# Mutating a nanobody against a VRR-NUC domain protein

Picture a tryptophan, the largest of the side chains, set in a helix a few residues along from a lysine. It is the landmark of the site we are looking at, which also takes in some strand and several loops. Our target is a VRR-NUC domain-containing protein from a marine sediment metagenome, and the sequence may be just one domain of it.

Here is the target: MATSKLREKQVEARIVKRAREHGGTAYKFTSPGRRAVPDRILVVPCFDMIPFVEAKRPGEVPTPSQEREHKKLRNAGAVVFVVDTYEKIDWMFEQLCNGACK

And here is our starting binder, a nanobody: QVQLQESGGGLVQAGGSLRLSCAASGSISSIDAMGWYRQAPGKQRELVAVIAGGSTRYADSVKGRFTISRDNAKNTVYLQMDSLRPEDTAVYYCNAFVSGRDAGVYWGQGTQVTVSS

Structure prediction before any mutation:
Amino acid sequence: MATSKLREKQVEARIVKRAREHGGTAYKFTSPGRRAVPDRILVVPCFDMIPFVEAKRPGEVPTPSQEREHKKLRNAGAVVFVVDTYEKIDWMFEQLCNGACK
Amino acid sequence: QVQLQESGGGLVQAGGSLRLSCAASGSISSIDAMGWYRQAPGKQRELVAVIAGGSTRYADSVKGRFTISRDNAKNTVYLQMDSLRPEDTAVYYCNAFVSGRDAGVYWGQGTQVTVSS
Repeated sequence: MATSKLREKQVEARIVKRAREHGGTAYKFTSPGRRAVPDRILVVPCFDMIPFVEAKRPGEVPTPSQEREHKKLRNAGAVVFVVDTYEKIDWMFEQLCNGACK
Repeated sequence: QVQLQESGGGLVQAGGSLRLSCAASGSISSIDAMGWYRQAPGKQRELVAVIAGGSTRYADSVKGRFTISRDNAKNTVYLQMDSLRPEDTAVYYCNAFVSGRDAGVYWGQGTQVTVSS
């Protein structure tokens, strides 16, 4: 019997899959010179917004440098989600997709 | 842990107004989004409104009548409900998507709103 734990890549992969299922794209986000930026930008038709998303292994939290970057982004009016489980990812999509996407 | 407490529900005549409040307390690192859901008897729970950053989103059935707002200093979200209809009758639940050390999805206990015709 094989037992596996979710890795960060698996959490991130769920985000990509759910974005595609809703007709959108989870773009890999990078910012030259700023290493602690969130992993992805979600461009999904039903969201009516463009959030940043940081994937973590279950139970992990953002590093201090990531927390500082997230704070800067939120202070500027951006939305940043931190997700570490499939349940949180699914909830995020449900909350942001107000029945518009099928 | 984060706790959410709704208030402001009650009985009101059609055409009237109510203002719901939801205060978040406990160890609060960062609240990414807050929202209101409702569940009427015999129906599935549905999203009413969500506020995330500077953006708001509403169910089509409440647009123009309901307004979500947030007081960051008090970690409180409000739902102003105007032009109430009998079909707005439901238990209204607050939720919060929290990041940081207390990351998770948190729900309040619900508050009953009853709109009489």

Nobody has measured binding here; every structure and every effect comes from a structure prediction model. Residues are numbered straight along each chain, without an antibody numbering scheme. A script picks the mutations, and each mutant is built on the current lead and compared with it. We begin with the starting nanobody, which the model cannot place on the target with any certainty.

## 1. Y58D

Y58D, in the binder's CDR2, leaves predicted binding about where it was. We have traded an aromatic ring for a small, negatively charged side chain, and the placement is as uncertain afterwards as before. That leaves no contacts to interpret, and the starting sequence remains the current lead.

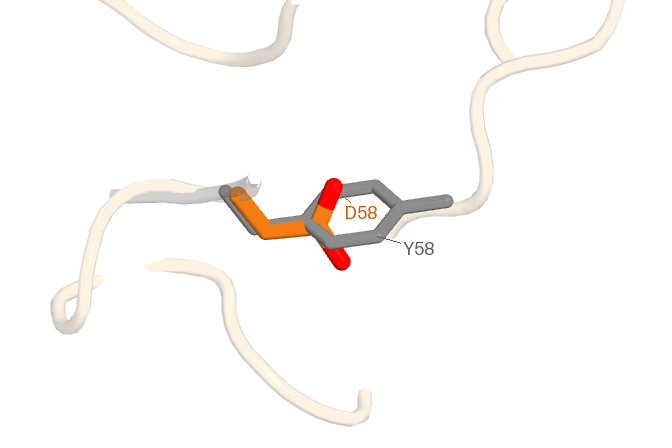
Y58D, with the old binder laid onto the new pose and the old side chain in gray and the new in orange; target residues, blue in the close-ups, are too far away to be drawn here. Each close-up shows one of several predicted models, with close polar atoms joined by dashes; only those that persist from model to model count as bonds in the text.

## 2. A103S

A103S, in CDR3, is predicted to strengthen binding. With alanine the nanobody has no settled position. With serine it does, and the new hydroxyl hydrogen-bonds to the target's D84 and K88. A hydroxyl can both donate and accept, so it plausibly suits a spot between an acid and a base, where a methyl group can do neither. This mutant becomes the current lead.

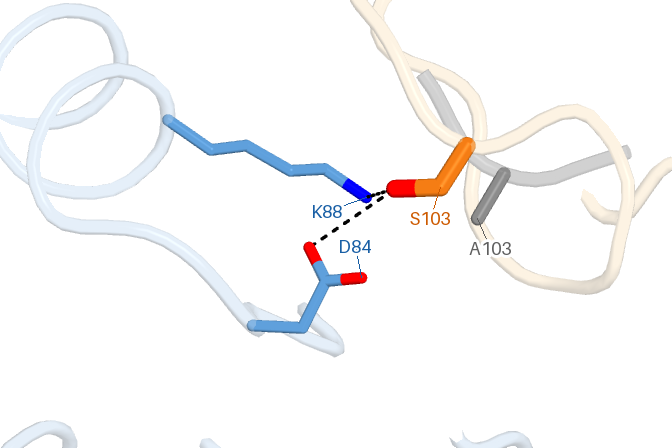
A103S, shown with the target's D84 and K88.

## 3. R57A+G104Q

For R57A+G104Q, the result is a predicted loss. In the current lead, R57 of CDR2 forms a salt bridge with the target's D48 and a hydrogen bond to the backbone of its L96, while G104 of CDR3 just grazes the target's K88. The mutant can no longer be placed reliably. Alanine cannot supply the arginine's bonds, and glutamine adds bulk where there was none, but we cannot divide the blame between them. Neither is kept.

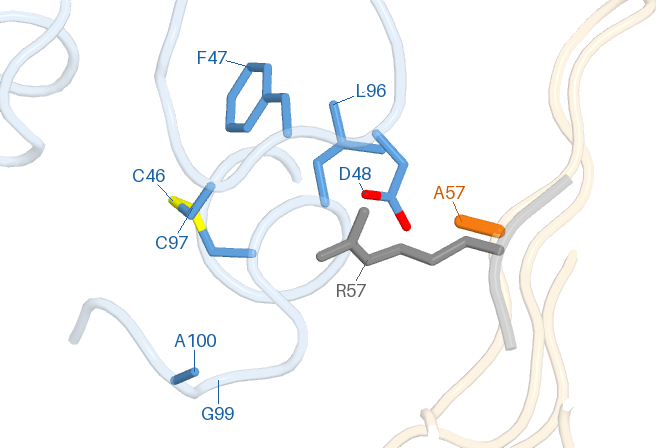
R57A, with target residues including D48 and L96.

## 4. G100M

G100M is predicted to weaken binding greatly. This CDR3 glycine only brushes the target's V61, and with methionine the whole placement becomes uncertain. So slight a contact does not explain the result. Perhaps there is no room for a side chain, or the loop needs a backbone shape that glycine adopts most easily. The glycine stays.

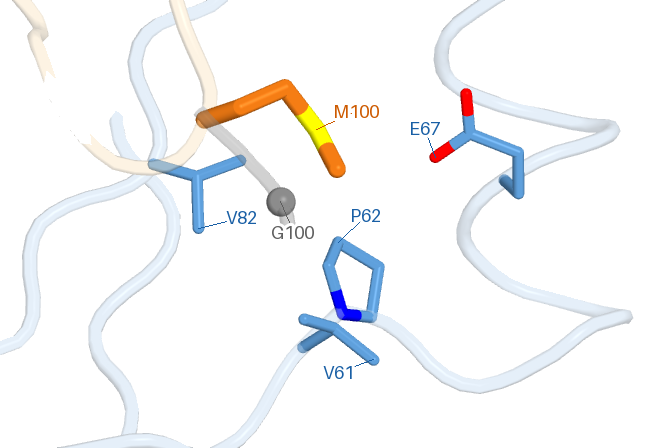
G100M, with the target's V61, P62, E67 and V82.

## 5. G54H

With G54H, in CDR2, predicted binding is essentially unchanged. The glycine makes glancing contact with the target's G77, and the histidine rests more fully against that same loop residue. There seems to be room for a ring here, but more contact does not automatically make a better design. We keep the current lead.

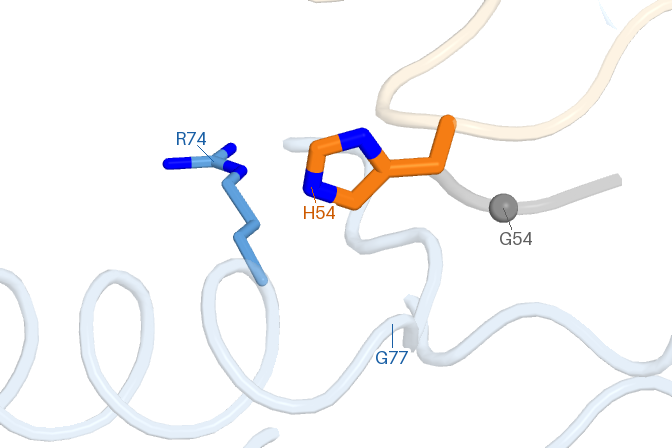
G54H, beside the target's R74 and G77.

## 6. V105I

V105I brings a predicted gain. The valine, in CDR3, already lies against the target's W91, our landmark tryptophan. Isoleucine holds that contact and also reaches the target's K88. Remember that lysine has a long hydrocarbon stem below its charge, so one extra carbon probably lets the binder cover more nonpolar surface along this helix. I105 joins S103 in the current lead.

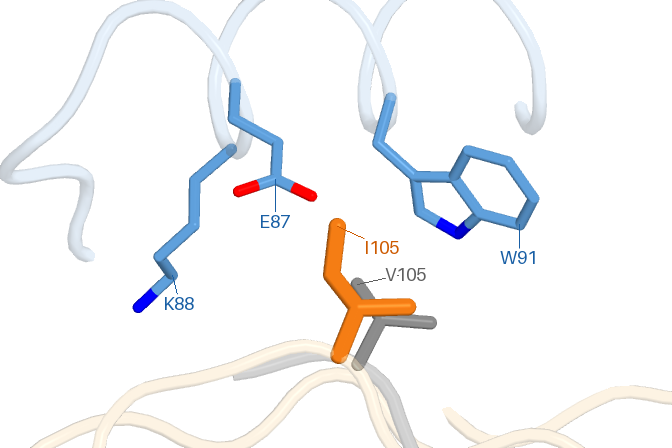
V105I, with the target's E87, K88 and W91.

## 7. D32Y

D32Y produces a large predicted loss. Look at what this CDR1 aspartate does on the target: it forms a salt bridge with R74, sits against F81 and hydrogen-bonds to the backbone of V82. With tyrosine, the model finds no dependable arrangement for the complex. A ring next to F81 might sound attractive, but the likely cost is the missing negative charge, the added bulk, or both. We stay with aspartate.

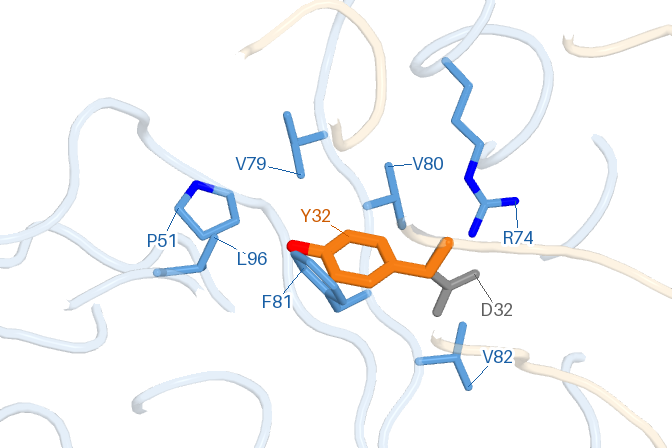
D32Y, with the mutant laid onto the earlier design's pose and target residues including R74, F81 and V82.

## 8. R57H

R57H is predicted to weaken binding sharply. The binder's arginine touches the target's D48, L96 and N98, with its salt bridge to D48 and its hydrogen bond to the L96 backbone. Histidine reaches only D48, which it touches and hydrogen-bonds. Being shorter and mostly uncharged, it seems unable to tie those parts of the target together. A new hydrogen bond from the binder's S99 to the target's V82 backbone does not make up the difference, and R57 stays.

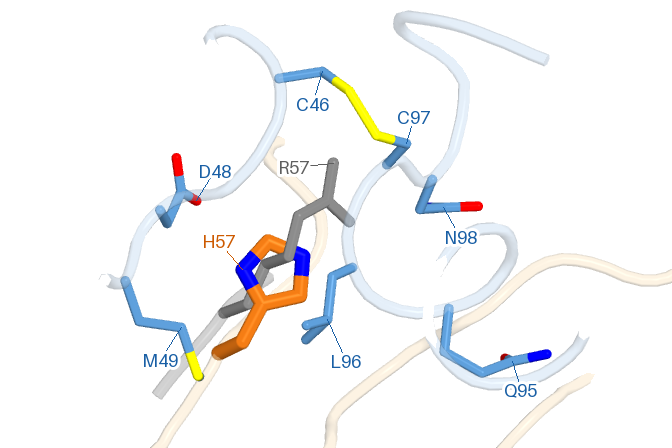
R57H, with target residues including D48, L96 and N98.

## 9. D32N+G53S

The pair D32N+G53S gives a large predicted loss. Asparagine has nearly the shape of aspartate without the charge. It still lies against the target's F81, but the salt bridge to R74 and the bond to the V82 backbone are gone. In CDR2, S53 skims the target's G77, A78 and V79 much as glycine does. Elsewhere, the binder's A33, A52 and R57 lose their close fit with the target's F81, V79 and D48, respectively. The contacts cast suspicion on position 32, though the pair cannot prove it. Both mutations are dropped.

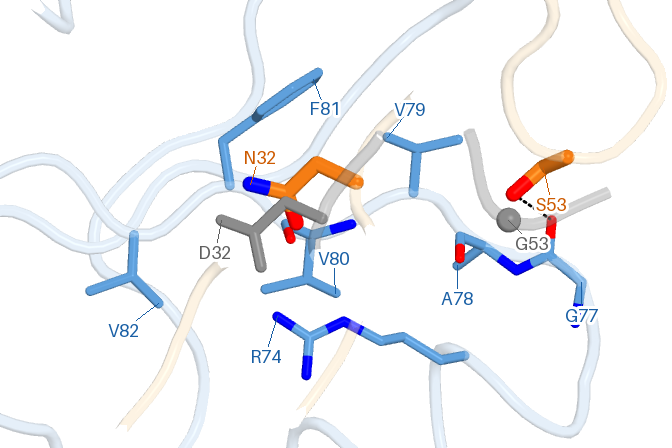
D32N+G53S, with target residues including R74, G77, V79 and F81.

## 10. D32N+T56D

D32N+T56D is also predicted to weaken binding substantially. This time N32 touches the target's F81 and hydrogen-bonds to the V80 backbone, again with no salt bridge to R74. Position 56, in CDR2, has no consistent contact as either threonine or aspartate. The binder's S99 gains a bond to the target's V82 backbone, while its A33, A52 and S55 come away from the target's F81, V79 and M49. The missing charge at 32 is a common thread, although T56D could contribute. The current lead stands.

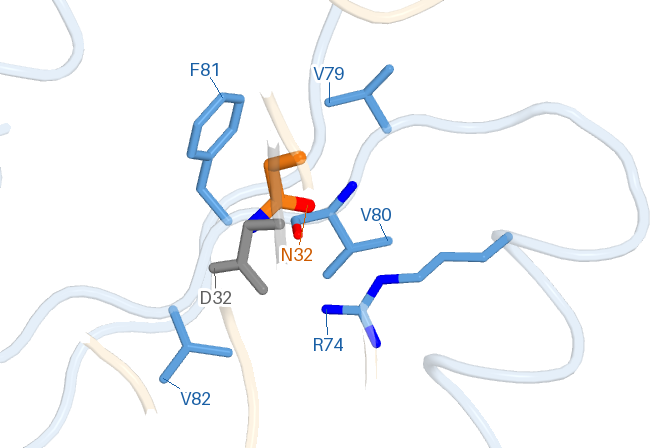
D32N, with the target's R74, V79, V80, F81 and V82.

## 11. N95T

N95T, in CDR3, leads to a predicted loss. The binder's N95 lies against the target's W91 and hydrogen-bonds to the target's Q95. Threonine makes only faint contact with W91 and gives up that bond. The binder's W107 also loses touch with W91, and its F97 with the target's M92. Threonine is shorter and branches close to the backbone, so it probably lacks the amide's reach, and the surrounding fit loosens. We keep the asparagine.

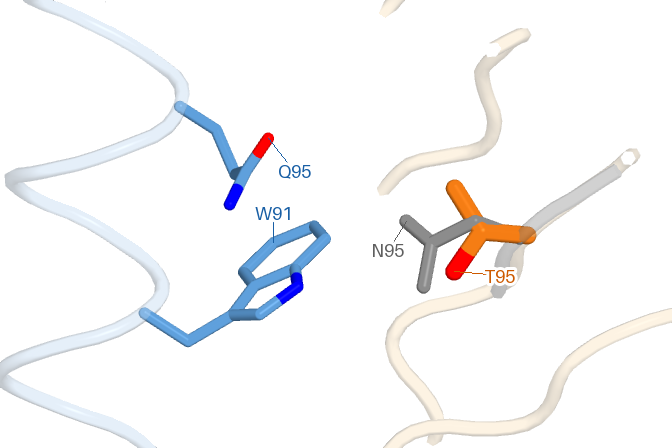
N95T, with the target's W91 and Q95.

## 12. D32E

D32E is predicted to strengthen binding. Glutamate preserves the salt bridge to the target's R74, lies against R74, V80 and F81, and moves the backbone hydrogen bond from V82 to V80. Around it, the binder's S30 meets the target's R74, its S55 meets D48, and its S99 bonds to the V82 backbone. There are costs: the binder's A52 leaves the target's V79, and R57 loses its close fit and salt bridge with D48. Set beside tyrosine and asparagine, this suggests that position 32 needs a negative charge and can accommodate an extra carbon. E32 enters the current lead.

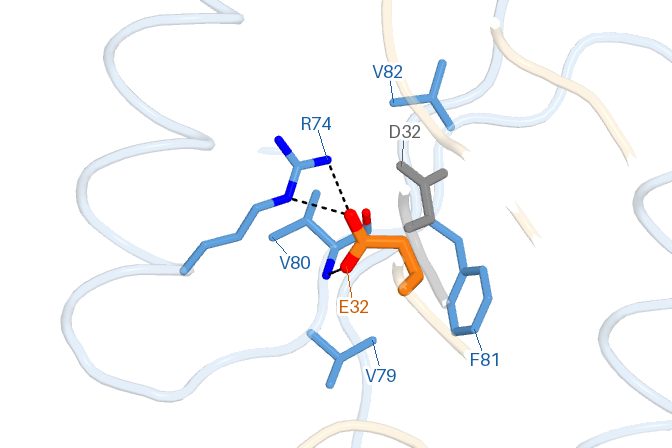
D32E, with the target's R74, V79, V80, F81 and V82.

## 13. E32D+F97D

E32D+F97D yields a predicted gain. Back as aspartate, position 32 keeps the R74 salt bridge and F81 contact and again bonds to the target's V82 backbone. In CDR3, F97 has been lying among the target's F81, K88, W91 and M92. D97 still touches F81 and W91, but now forms a salt bridge with K88 and a hydrogen bond to the target's Q95. The binder's A52 settles against the target's V79 and F81, and G54 makes a backbone-to-backbone hydrogen bond with G77. Meanwhile the binder's S30 and S55 give up R74 and D48, and its N95 no longer bonds to the target's Q95.

Notice that this mutant differs from the V105I design only by F97D, and it beats a design that had already beaten that one. So we can credit F97D, though we cannot tell whether the return to D32 helps. A spot that looks made for an aromatic ring apparently prefers a charge partner for K88. This is now the current lead.

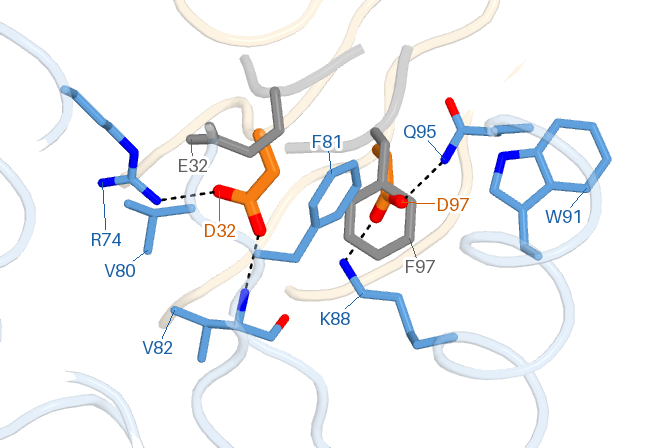
E32D+F97D, with target residues including R74, F81, K88, W91 and Q95.

## 14. G53F

G53F is predicted to weaken binding. The glycine sits lightly over the target's G77, A78 and V79, whereas phenylalanine leans on the target's R74, and the nanobody shifts. The binder's D32 loses its hold on the target's R74, F81 and V82. New bonds appear from the binder's Y37, R45 and R57 to the target's W91, E94 and Q95, respectively, but they do not compensate. The ring seems too big for the original arrangement, and we keep G53.

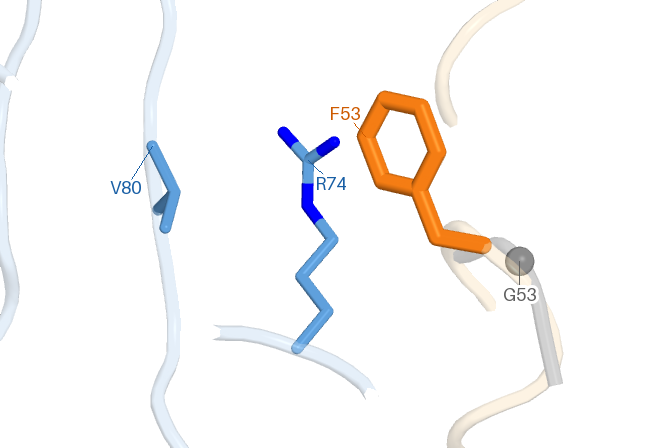
G53F, with the old binder laid onto the new pose and the target's R74 and V80 drawn.

## 15. R57T

R57T causes a large predicted loss. In the current lead, arginine again has its salt bridge with the target's D48, along with its bond to the L96 backbone. Threonine touches only the target's N98. The effects spread into CDR3, where N95 loses a hydrogen bond to the target's W91, and D97 and I105 lose contact with F81 and E87. As with histidine, a shorter side chain seems unable to do the arginine's job, so R57 remains.

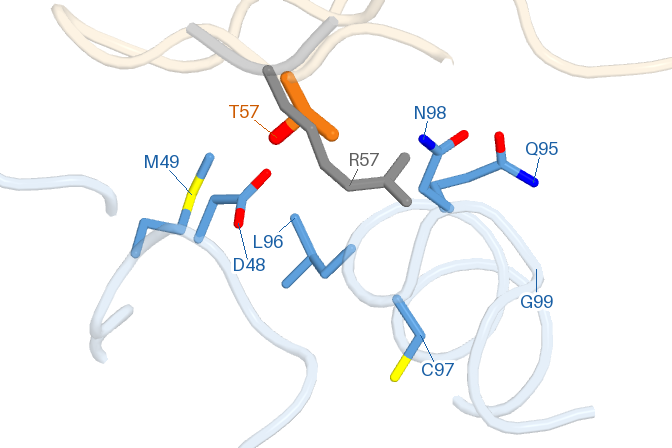
R57T, with target residues including D48, L96 and N98.

## 16. D32N+I105T

With D32N+I105T, binding is predicted to weaken severely, and the nanobody's position becomes uncertain. One mutation removes the charge that pairs with the target's R74. The other puts a smaller, polar side chain where isoleucine covers the target's E87, K88 and W91. Either could hurt, and we cannot separate them. Neither is carried forward.

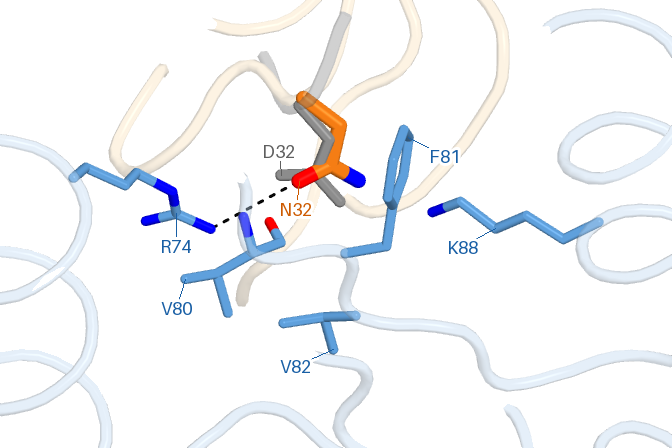
D32N, with the target's R74, V80, F81, V82 and K88.

## What this target wants

The best design overall is mutant 13, which differs from the start by F97D+A103S+V105I. It shows a large predicted gain over the starting nanobody, and the model is confident of its interface.

Its sequence is: QVQLQESGGGLVQAGGSLRLSCAASGSISSIDAMGWYRQAPGKQRELVAVIAGGSTRYADSVKGRFTISRDNAKNTVYLQMDSLRPEDTAVYYCNADVSGRDSGIYWGQGTQVTVSS

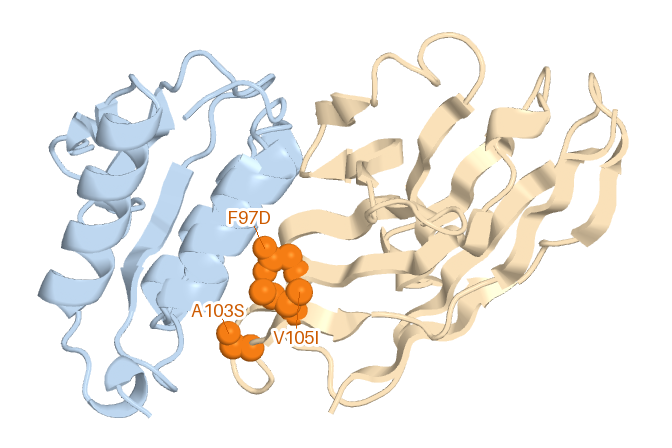
The whole final complex, with the target in pale blue, the binder in pale orange and the side chains that differ from the start as orange spheres.

The predictions favor a binder that answers the target's charges. They call for an acid at binder position 32 facing R74, either aspartate or glutamate, and an aspartate at 97 facing K88. At 57 they favor arginine, which can reach both the target's D48 and its L96 backbone, and at 103 a serine hydroxyl for the target's D84.

They also favor close cover of the target's aromatic rings. Its W91 is surrounded by the binder's I105, N95 and D97 and the framework residues Y37 and W107, with isoleucine preferred to valine at 105 and asparagine to threonine at 95. The small A33 and A52 of the binder lie against the target's F81, though neither was varied.

What the predictions discourage is a shorter side chain at binder position 57, bulk in place of G53 or G100, and loss of the charge at 32, bearing in mind that asparagine there was only tried alongside other mutations. Extra contact alone is a poor guide: the favored side chains are those whose charge and reach match the target residues in front of them.